# Design review: a minibinder against a SUKH-3 protein

The target is a SUKH-3 domain-containing protein from Actinomycetes.

Target sequence: MGNRFPVEVERLLLVAGWSPGRAVEADPCLAAWRSLGLDAEAGPVDFVREFDGLFVRHPPYIDAAGVRHWDHTRFDVAGSVQGISPLMHREYSGLAGMDLYPVGENRWHATLLAGADGGLFCGVDNYLLGYFGRLDAVVAEICRGVRPVLVGEWELGSD

Starting binder: MLVIENTKGLTKSELLEEVRKQLKENKDKVFRMKFIFRLPNGSEIRVIEENKKKKLTEEDIEKKVEKLEGLLDILFES

Backbone model:
């Protein structure tokens, strides 16, 4: 039987408190998402059942001198919903072309958002960055220190 | 709105320190600043920083700088 996550990724998740079959109550997450006008969507719901409440420490990269740099990903639906304005949520969703479900925050205080159609996005001020693919595959990329790509931006204060 | 542009040749560290300096100098003001960073590869990063409160704490300033550091790390290497 093959592992769902590479060994190094699984280790980081286990240290954070994850275990195979982890399932937390999703109702608080659903309630938080309703405050942004979001309906339950199976992908994001399944994701937060497994990951909400975890604080995962992981590297962003190893530099040319061989020094490991550490980052973190905090899965916290309630906190991330409180940290995003309706305007920001609408702009990020428009850039992504899909409904986005706040699921956490990273070291750079980006709002992490799970895409209704997959992907995990990082909203930072007027920029949206992202990882594409199935949400569990994206978790593995993040834990390996893969950087997100630019999705888009909007001009703040153009008025 | 205050527009702040770096001069050619600043490192990422120097850019971040300039942002920190500007935020500290204006920490007691309501402001909206546009930072325009011209990178050595010719690309340009545009960021708007705002203070809607009367006073920024040192923690507030460090959060804004950490956000920018993350953006620069990603966009500078793209």
């Amino acid at each position: 039987m093959g592992n769902r996550f590479p060994v190094e990724v699984e280790r980081l998740l286990l240290v954070a408190g994850w275990s195979p079959g982890r399932a937390v109550e999703a109702d608080p997450c659903l309630a938080a998402w309703r405050s942004l006008g979001l309906d339950a969507e199976a992908g994001p719901v399944d994701f937060v059942r497994e990951f909400d409440g975890l604080f995962v420490r992981h590297p962003p990269y190893i530099d040319a001198a061989g020094v490991r740099h550490w980052d973190h990903t905090r899965f916290d639906v309630a906190g991330s919903v409180q940290g995003i304005s309706p305007l920001m949520h609408r702009e990020y969703s428009g850039l992504a072309g899909m409904d986005l479900y706040p699921v956490g925050e990273n070291r750079w205080h980006a709002t992490l958002l799970a895409g209704a159609d997959g992907g995990l996005f990082c909203g930072v001020d007027n920029y949206l960055l992202g990882y594409f693919g199935r949400l569990d595959a994206v978790v593995a990329e993040i834990c390996r220190g893969v950087r997100p790509v630019l999705v888009g931006e909007w001009e703040l204060g153009s008025d | 709105m205050l527009v702040i542009e770096n001069t050619k040749g600043l490192t990422k560290s120097e850019l971040l320190e300039e942002v920190r300096k500007q935020l500290k100098e204006n920490k007691d003001k309501v402001f909206r600043m546009k930072f325009i960073f011209r990178l050595p590869n010719g690309s340009e990063i545009r960021v708007i920083e705002e203070n809607k409160k009367k006073k920024l704490t040192e923690e507030d300033i460090e959060k804004k700088v950490e956000k920018l550091e993350g953006l620069l790390d990603i966009l500078f290497e793209s």

Every structure and outcome described here is a computed prediction, with no binding measurement behind it.

## Step 1: R46D/V47L/L75G/E77M

In the starting binder's strand 3, R46 makes a backbone hydrogen bond to target Y127, and V47 grazes target D125 and Y127. L75, in helix 2, rests on target Y127 and L150, while loop residue E77 forms a salt bridge with target R147.

The result is a predicted loss, so the start remains the working design. No reliable binding pose emerges. Glycine may cost both packing and helix stability, but its effect is not isolated.

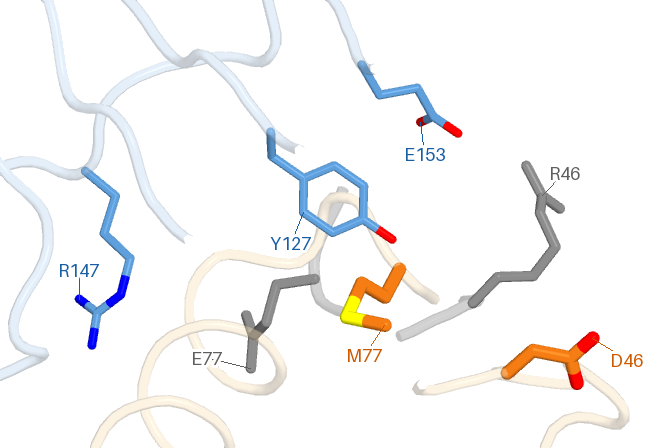
R46D and E77M with target Y127, R147 and E153; old side chains are gray, new ones orange and target residues blue. Throughout, dashed lines are the polar contacts of just the one model drawn; the text goes by what most predictions agree on, which may be fewer bonds.

## Step 2: R32Q/R46K/I74F/L75M

Binder R32, in strand 2, hydrogen-bonds to the backbone of target L156, and R46 has its backbone bond to target Y127. I74 lies against target L129 and P148, and L75 against target Y127 and L150.

This variant comes out far behind in the prediction and cannot be placed with confidence. The replacements at 74 and 75 stay hydrophobic, so shape or the strand changes may be responsible.

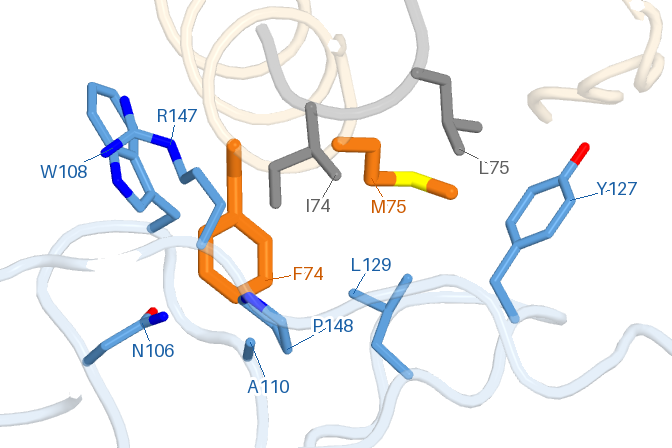
I74F and L75M among target W108, Y127, L129 and P148.

## Step 3: M1D/V47P/K63R/L75I

Binder M1 has no stable contact, and V47 only brushes the target. In helix 2, K63 touches target H109, and L75 meets target Y127 and L150.

The prediction is essentially level, and the working design stays. R63 adds a salt bridge to target E105 and a hydrogen bond to target H109, and binder L71 reaches target L129. I75 loses the leucine's packing, while D1 and P47 contribute little contact. Gains and losses may cancel.

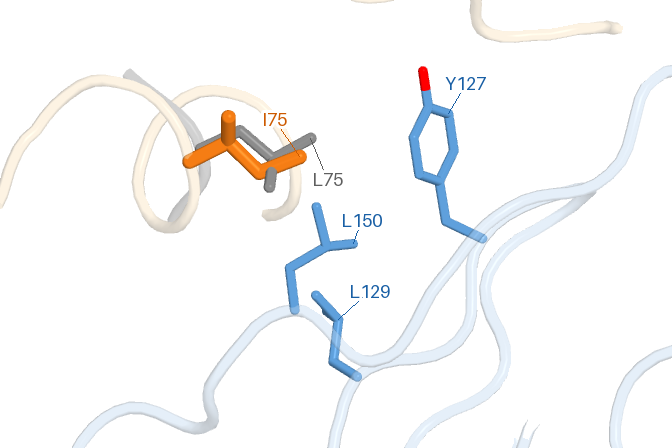
L75I beside target Y127, L129 and L150.

## Step 4: E49S/D73L

Binder E49, in strand 3, holds a negative charge close to target D125. D73, in helix 2, just reaches target R147.

The pair brings a predicted gain and enters the working design. S49 has no steady partner, but L73 nestles against target Y61, D63, H69 and W108. Binder R32 and V47 gain packing, and R46 adds a backbone bond to target N126. Relieving repulsion and covering an aromatic patch are both plausible causes.

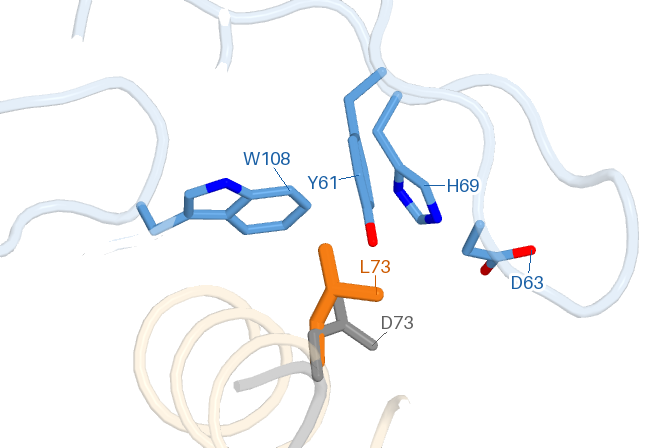
D73L with target Y61, D63, H69 and W108.

## Step 5: I45D/L71I

Binder I45, in strand 3, and L71, in helix 2, both lean on target Y127; L71 also touches target V124.

A large predicted loss follows, with no dependable pose, and the pair is dropped. Aspartate puts a charge where a hydrocarbon met an aromatic ring, making it the likelier culprit, though it is not tested alone.

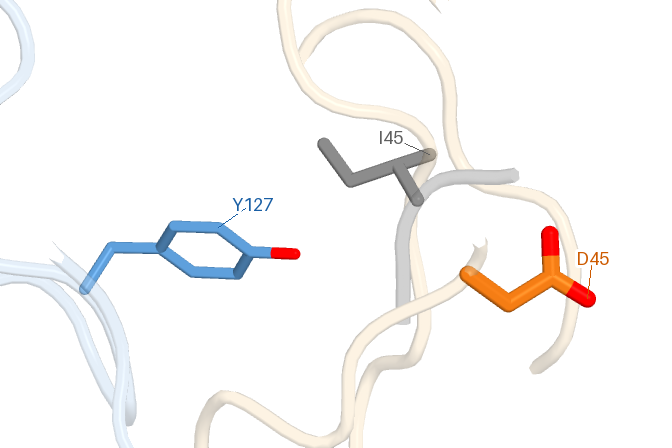
I45D beside target Y127, with the variant laid onto the earlier design's pose.

## Step 6: I45M/E50V/K63T/L71E

Binder I45 contacts target Y127, and L71 contacts target V124 and Y127. E50, in strand 3, skims target L156, and K63 rests on target H109.

The set falls far behind in the prediction and yields no trustworthy pose. Burying glutamate against a nonpolar surface is probably costly, although the other replacements may contribute.

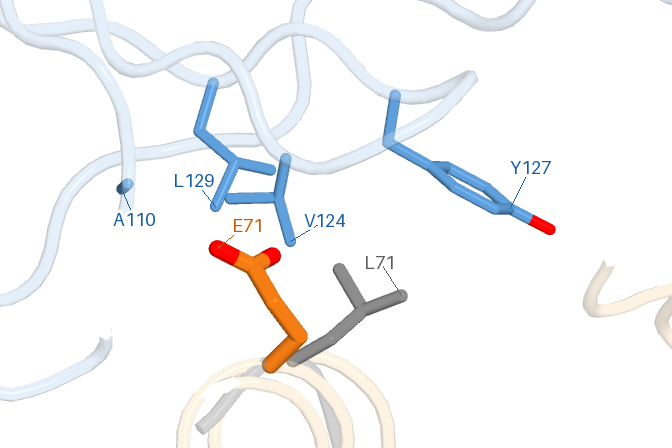
L71E near target V124, Y127 and L129, overlaid on the earlier design's pose.

## Step 7: K63R/K64E/E77N

Binder K63 touches target H109, while its helix neighbor K64 has no lasting contact. E77 pairs with target R147 and bonds to the backbone of target A64, but now also presses against the like-charged target D63.

These replacements come out ahead in the prediction and are carried forward. R63 again bonds to target E105 and H109. N77 only grazes target R147, and E64 sits near the acidic target D125. Arginine's bonds and the charge removed at 77 may outweigh that new repulsion; step 3 shows that K63R does not guarantee a gain.

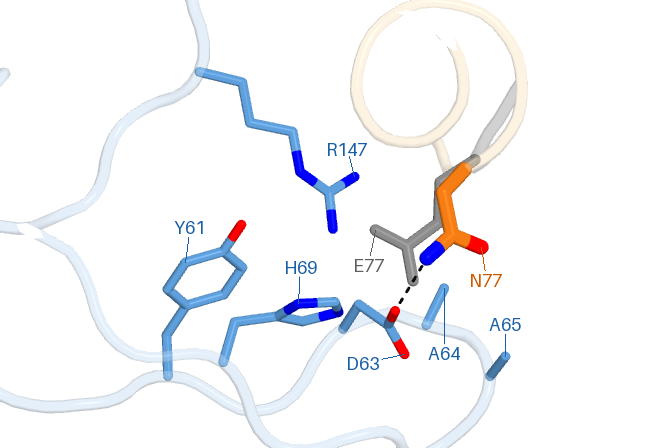
E77N with target D63, A64 and R147.

## Step 8: S49I/R63E/E64Q/L71I

Binder S49 now hydrogen-bonds to target D125, the acid that E64 also approaches. R63 engages target E105 and H109, and L71 lies on target Y127.

The predicted loss is large, and nothing is kept. I49 and Q64 lack steady contacts, E63 retains only packing with target H109, and I71 spreads across target V124, D125 and Y127. The lost polar bonds at 49 and 63 seem the likeliest explanation.

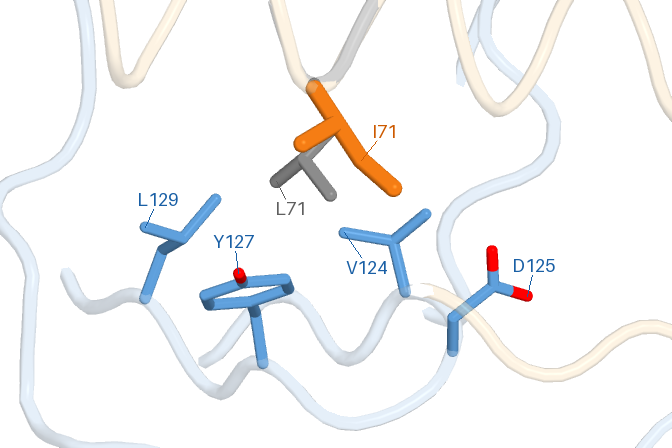
L71I with target V124, D125, Y127 and L129.

## Step 9: R63K/K67R/L73K/S78R

Binder R63 and K67, in helix 2, both touch target H109 and form salt bridges with target E105 and D125, respectively. L73 covers target Y61, H69 and W108; the binder's terminal S78 is free.

The variant lands far behind in the prediction, without a credible pose. Lysine probably suits the aromatic patch poorly at 73, and at 63 it has already lacked arginine's bonds.

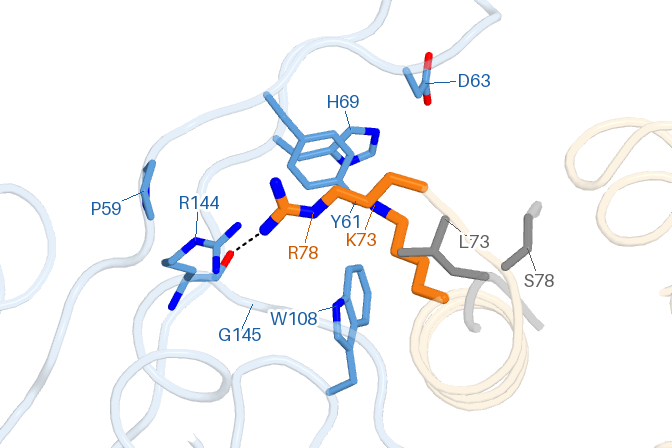
L73K and S78R near target Y61, H69, W108 and R144.

## Step 10: I48L/S49D/L71Y/S78N

Binder I48, in strand 3, makes a backbone bond to target N126 and fits against target N126, E155 and L156. S49 bonds to target D125, L71 touches target Y127, and S78 is unengaged.

This step gives a large predicted loss. L48 and D49 lose steady contact, and binder R32 leaves target L156. Y71 bonds to the backbone of target V124, and N78 brushes target A64, apparently too little to offset a loosened strand. Aspartate at 49 may also be repelled by target D125.

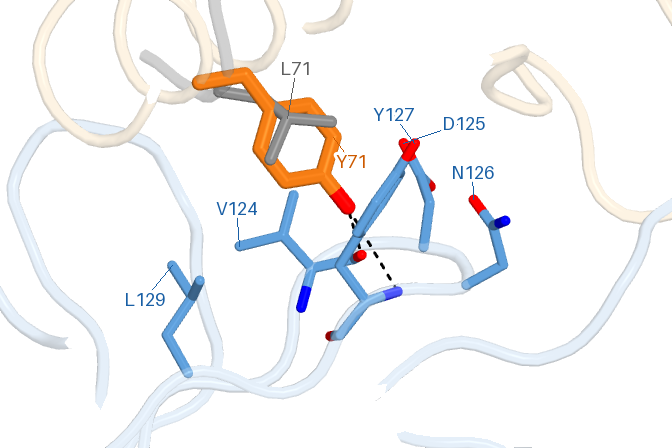
L71Y among target V124, D125, N126 and Y127.

## Step 11: V47T/L71R/S78V

Binder V47 sits against target D125 and L71 against target Y127, while S78 has no regular partner.

The prediction puts the variant far behind. R71 gains a salt bridge to target D125, but T47 and V78 make only glancing contact. Despite other new contacts, binder R46 loses its bonds to target N126 and E155, and R32 its packing with target L156. A long, charged residue at 71 may unsettle the strands, as may the more polar threonine.

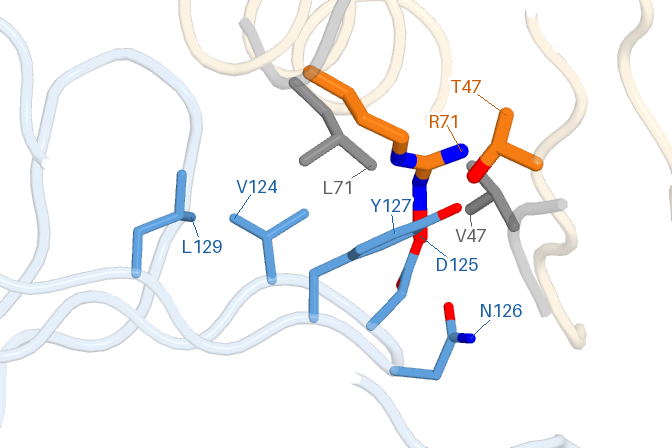
L71R and V47T with target V124, D125, N126 and Y127.

## Step 12: V47A/R63W/E66R/N77A

Binder V47 contacts target D125, and R63 bonds to target E105 and H109. E66, in helix 2, also hydrogen-bonds to target H109, and N77 skims target R147.

The outcome is a predicted loss. W63 and R66 both bond to target H109, and A77 touches target R147, but A47 offers little packing. The salt bridge to target E105 disappears and R66 approaches the positive target R107, so poorer charge matching is a plausible cause.

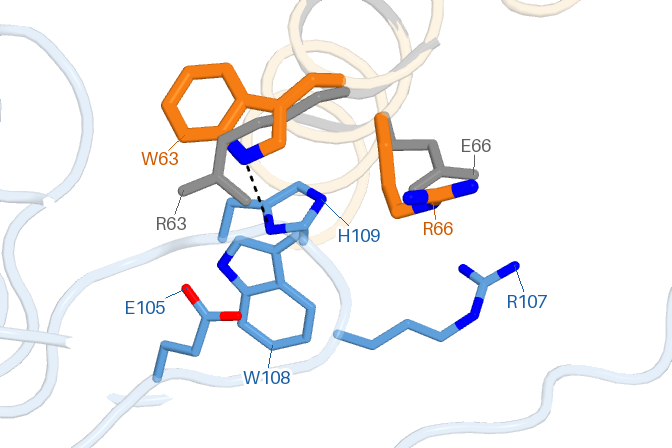
E66R and R63W with target E105, R107, W108 and H109.

## Step 13: R46M/R63T/E66H

Binder R46 combines backbone bonds to target N126 and Y127 with a salt bridge to target E155. R63 pairs with target E105 and, like E66, hydrogen-bonds to target H109.

Together the replacements produce a large predicted loss. M46 keeps the backbone bonds, T63 merely touches target H109, and H66 grazes target W108 and H109. Losing both salt bridges and the hydrogen bonds to the target histidine probably accounts for it.

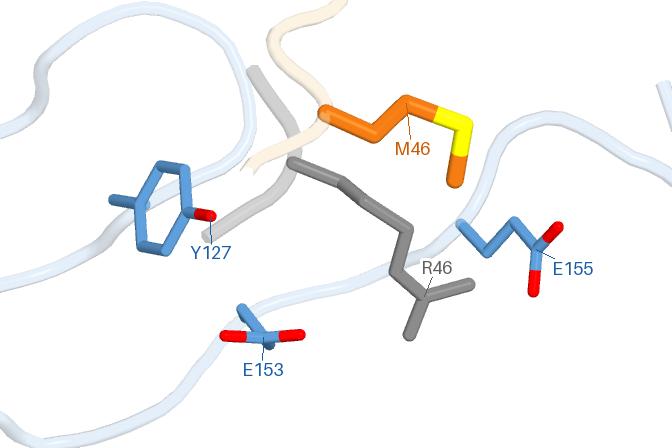
R46M beside target Y127, E153 and E155.

## Step 14: R32L/R63K/E69D

Binder R32 rests on target L156, R63 bonds to target E105 and H109, and E69, in helix 2, lies against target W108.

The variant comes out behind in the prediction, leaving the working design of step 7 in place. L32 and D69 preserve their packing, whereas K63 loses the salt bridge and hydrogen bond. This suggests that arginine's broad guanidinium group matters beyond its charge.

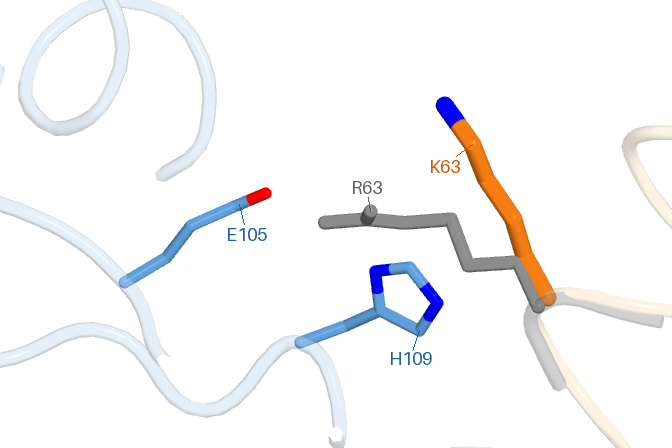
R63K with target E105 and H109.

## Step 15: G9P/E66V/L71I/S78Q

Binder loop residues G9 and S78 have no stable target contacts. E66 hydrogen-bonds to target H109, and L71 touches target Y127.

A predicted gain makes this the working design. V66 lies against target W108 and H109, I71 covers target V124, D125 and Y127, and P9 and Q78 stay free. Binder I48 adds a backbone-to-backbone bond with target N126, while R46 loses its bond to that residue and I74 leaves target L129 and P148. Compact hydrophobic side chains may seat the helix better, but L71I also appears in two losing variants and cannot take the credit alone.

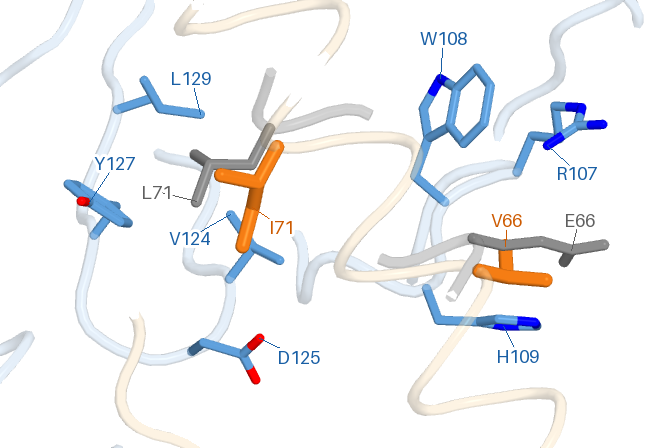
E66V and L71I with target W108, H109, V124, D125 and Y127.

## Step 16: E50L/K52T/R63W/I74D

Binder E50 now hydrogen-bonds to target S85, and loop residue K52 to the backbone of target Q82. R63 holds target E105 and H109, and I74 touches target W108.

The set ends up far behind in the prediction, with no reliable pose, and is discarded. Lost polar bonds and a charge placed against the target tryptophan could each contribute.

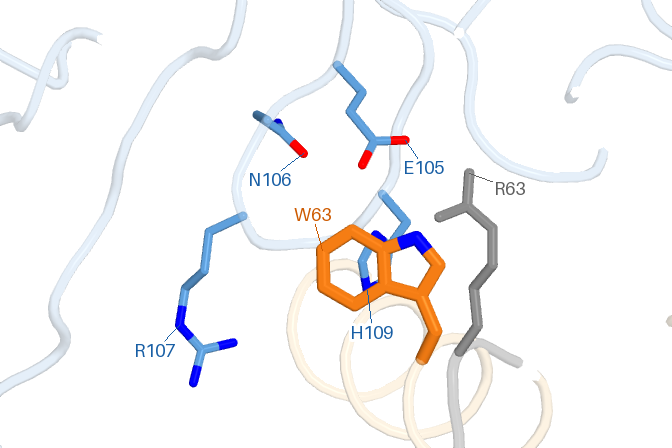
R63W near target E105, R107 and H109, superimposed on the earlier design's pose.

## The resulting design and what the target favors

The best design is that of step 15, far ahead of the start in the prediction and with a confidently modelled interface. It carries G9P/E49S/K63R/K64E/E66V/L71I/D73L/E77N/S78Q.

Final binder: MLVIENTKPLTKSELLEEVRKQLKENKDKVFRMKFIFRLPNGSEIRVISENKKKKLTEEDIEREVVKLEGILLILFNQ

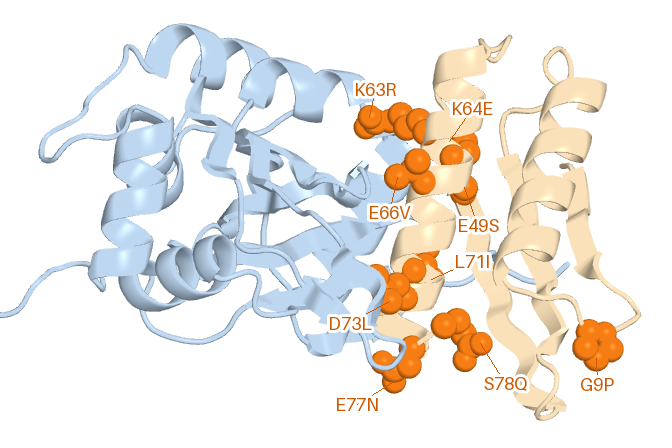
The final complex, with the target pale blue, the binder pale orange and side chains that differ from the start as orange spheres.

The predictions favor an interface carried by the binder's strand 3 and helix 2, although every preference is inferred from grouped replacements. On the strand, they favor isoleucine at 48, bonded through its backbone to target N126 and packed against target W154 to L156. Valine at 47 and a small, neutral serine at 49 suit target D125. Polar residues at 50 and 52 reach target S85 and Q82, and binder K34 on the preceding strand pairs with target E155.

On the helix, they favor arginine at 63 for target E105 and H109, with lysine at 67 facing target D125. Aliphatic side chains at 66, 73 and 74 surround target W108, and those at 71 and 75 cover target Y127. Just beyond, neutral asparagine at 77 bonds to target R147 without bringing a negative charge to target D63.

The predictions disfavor variants that put charge at hydrophobic positions 45, 71, 73 or 74, tyrosine at 71, an acid at 49, or arginine at 66 beside target R107. Every variant that gives up binder R63 shows a predicted loss.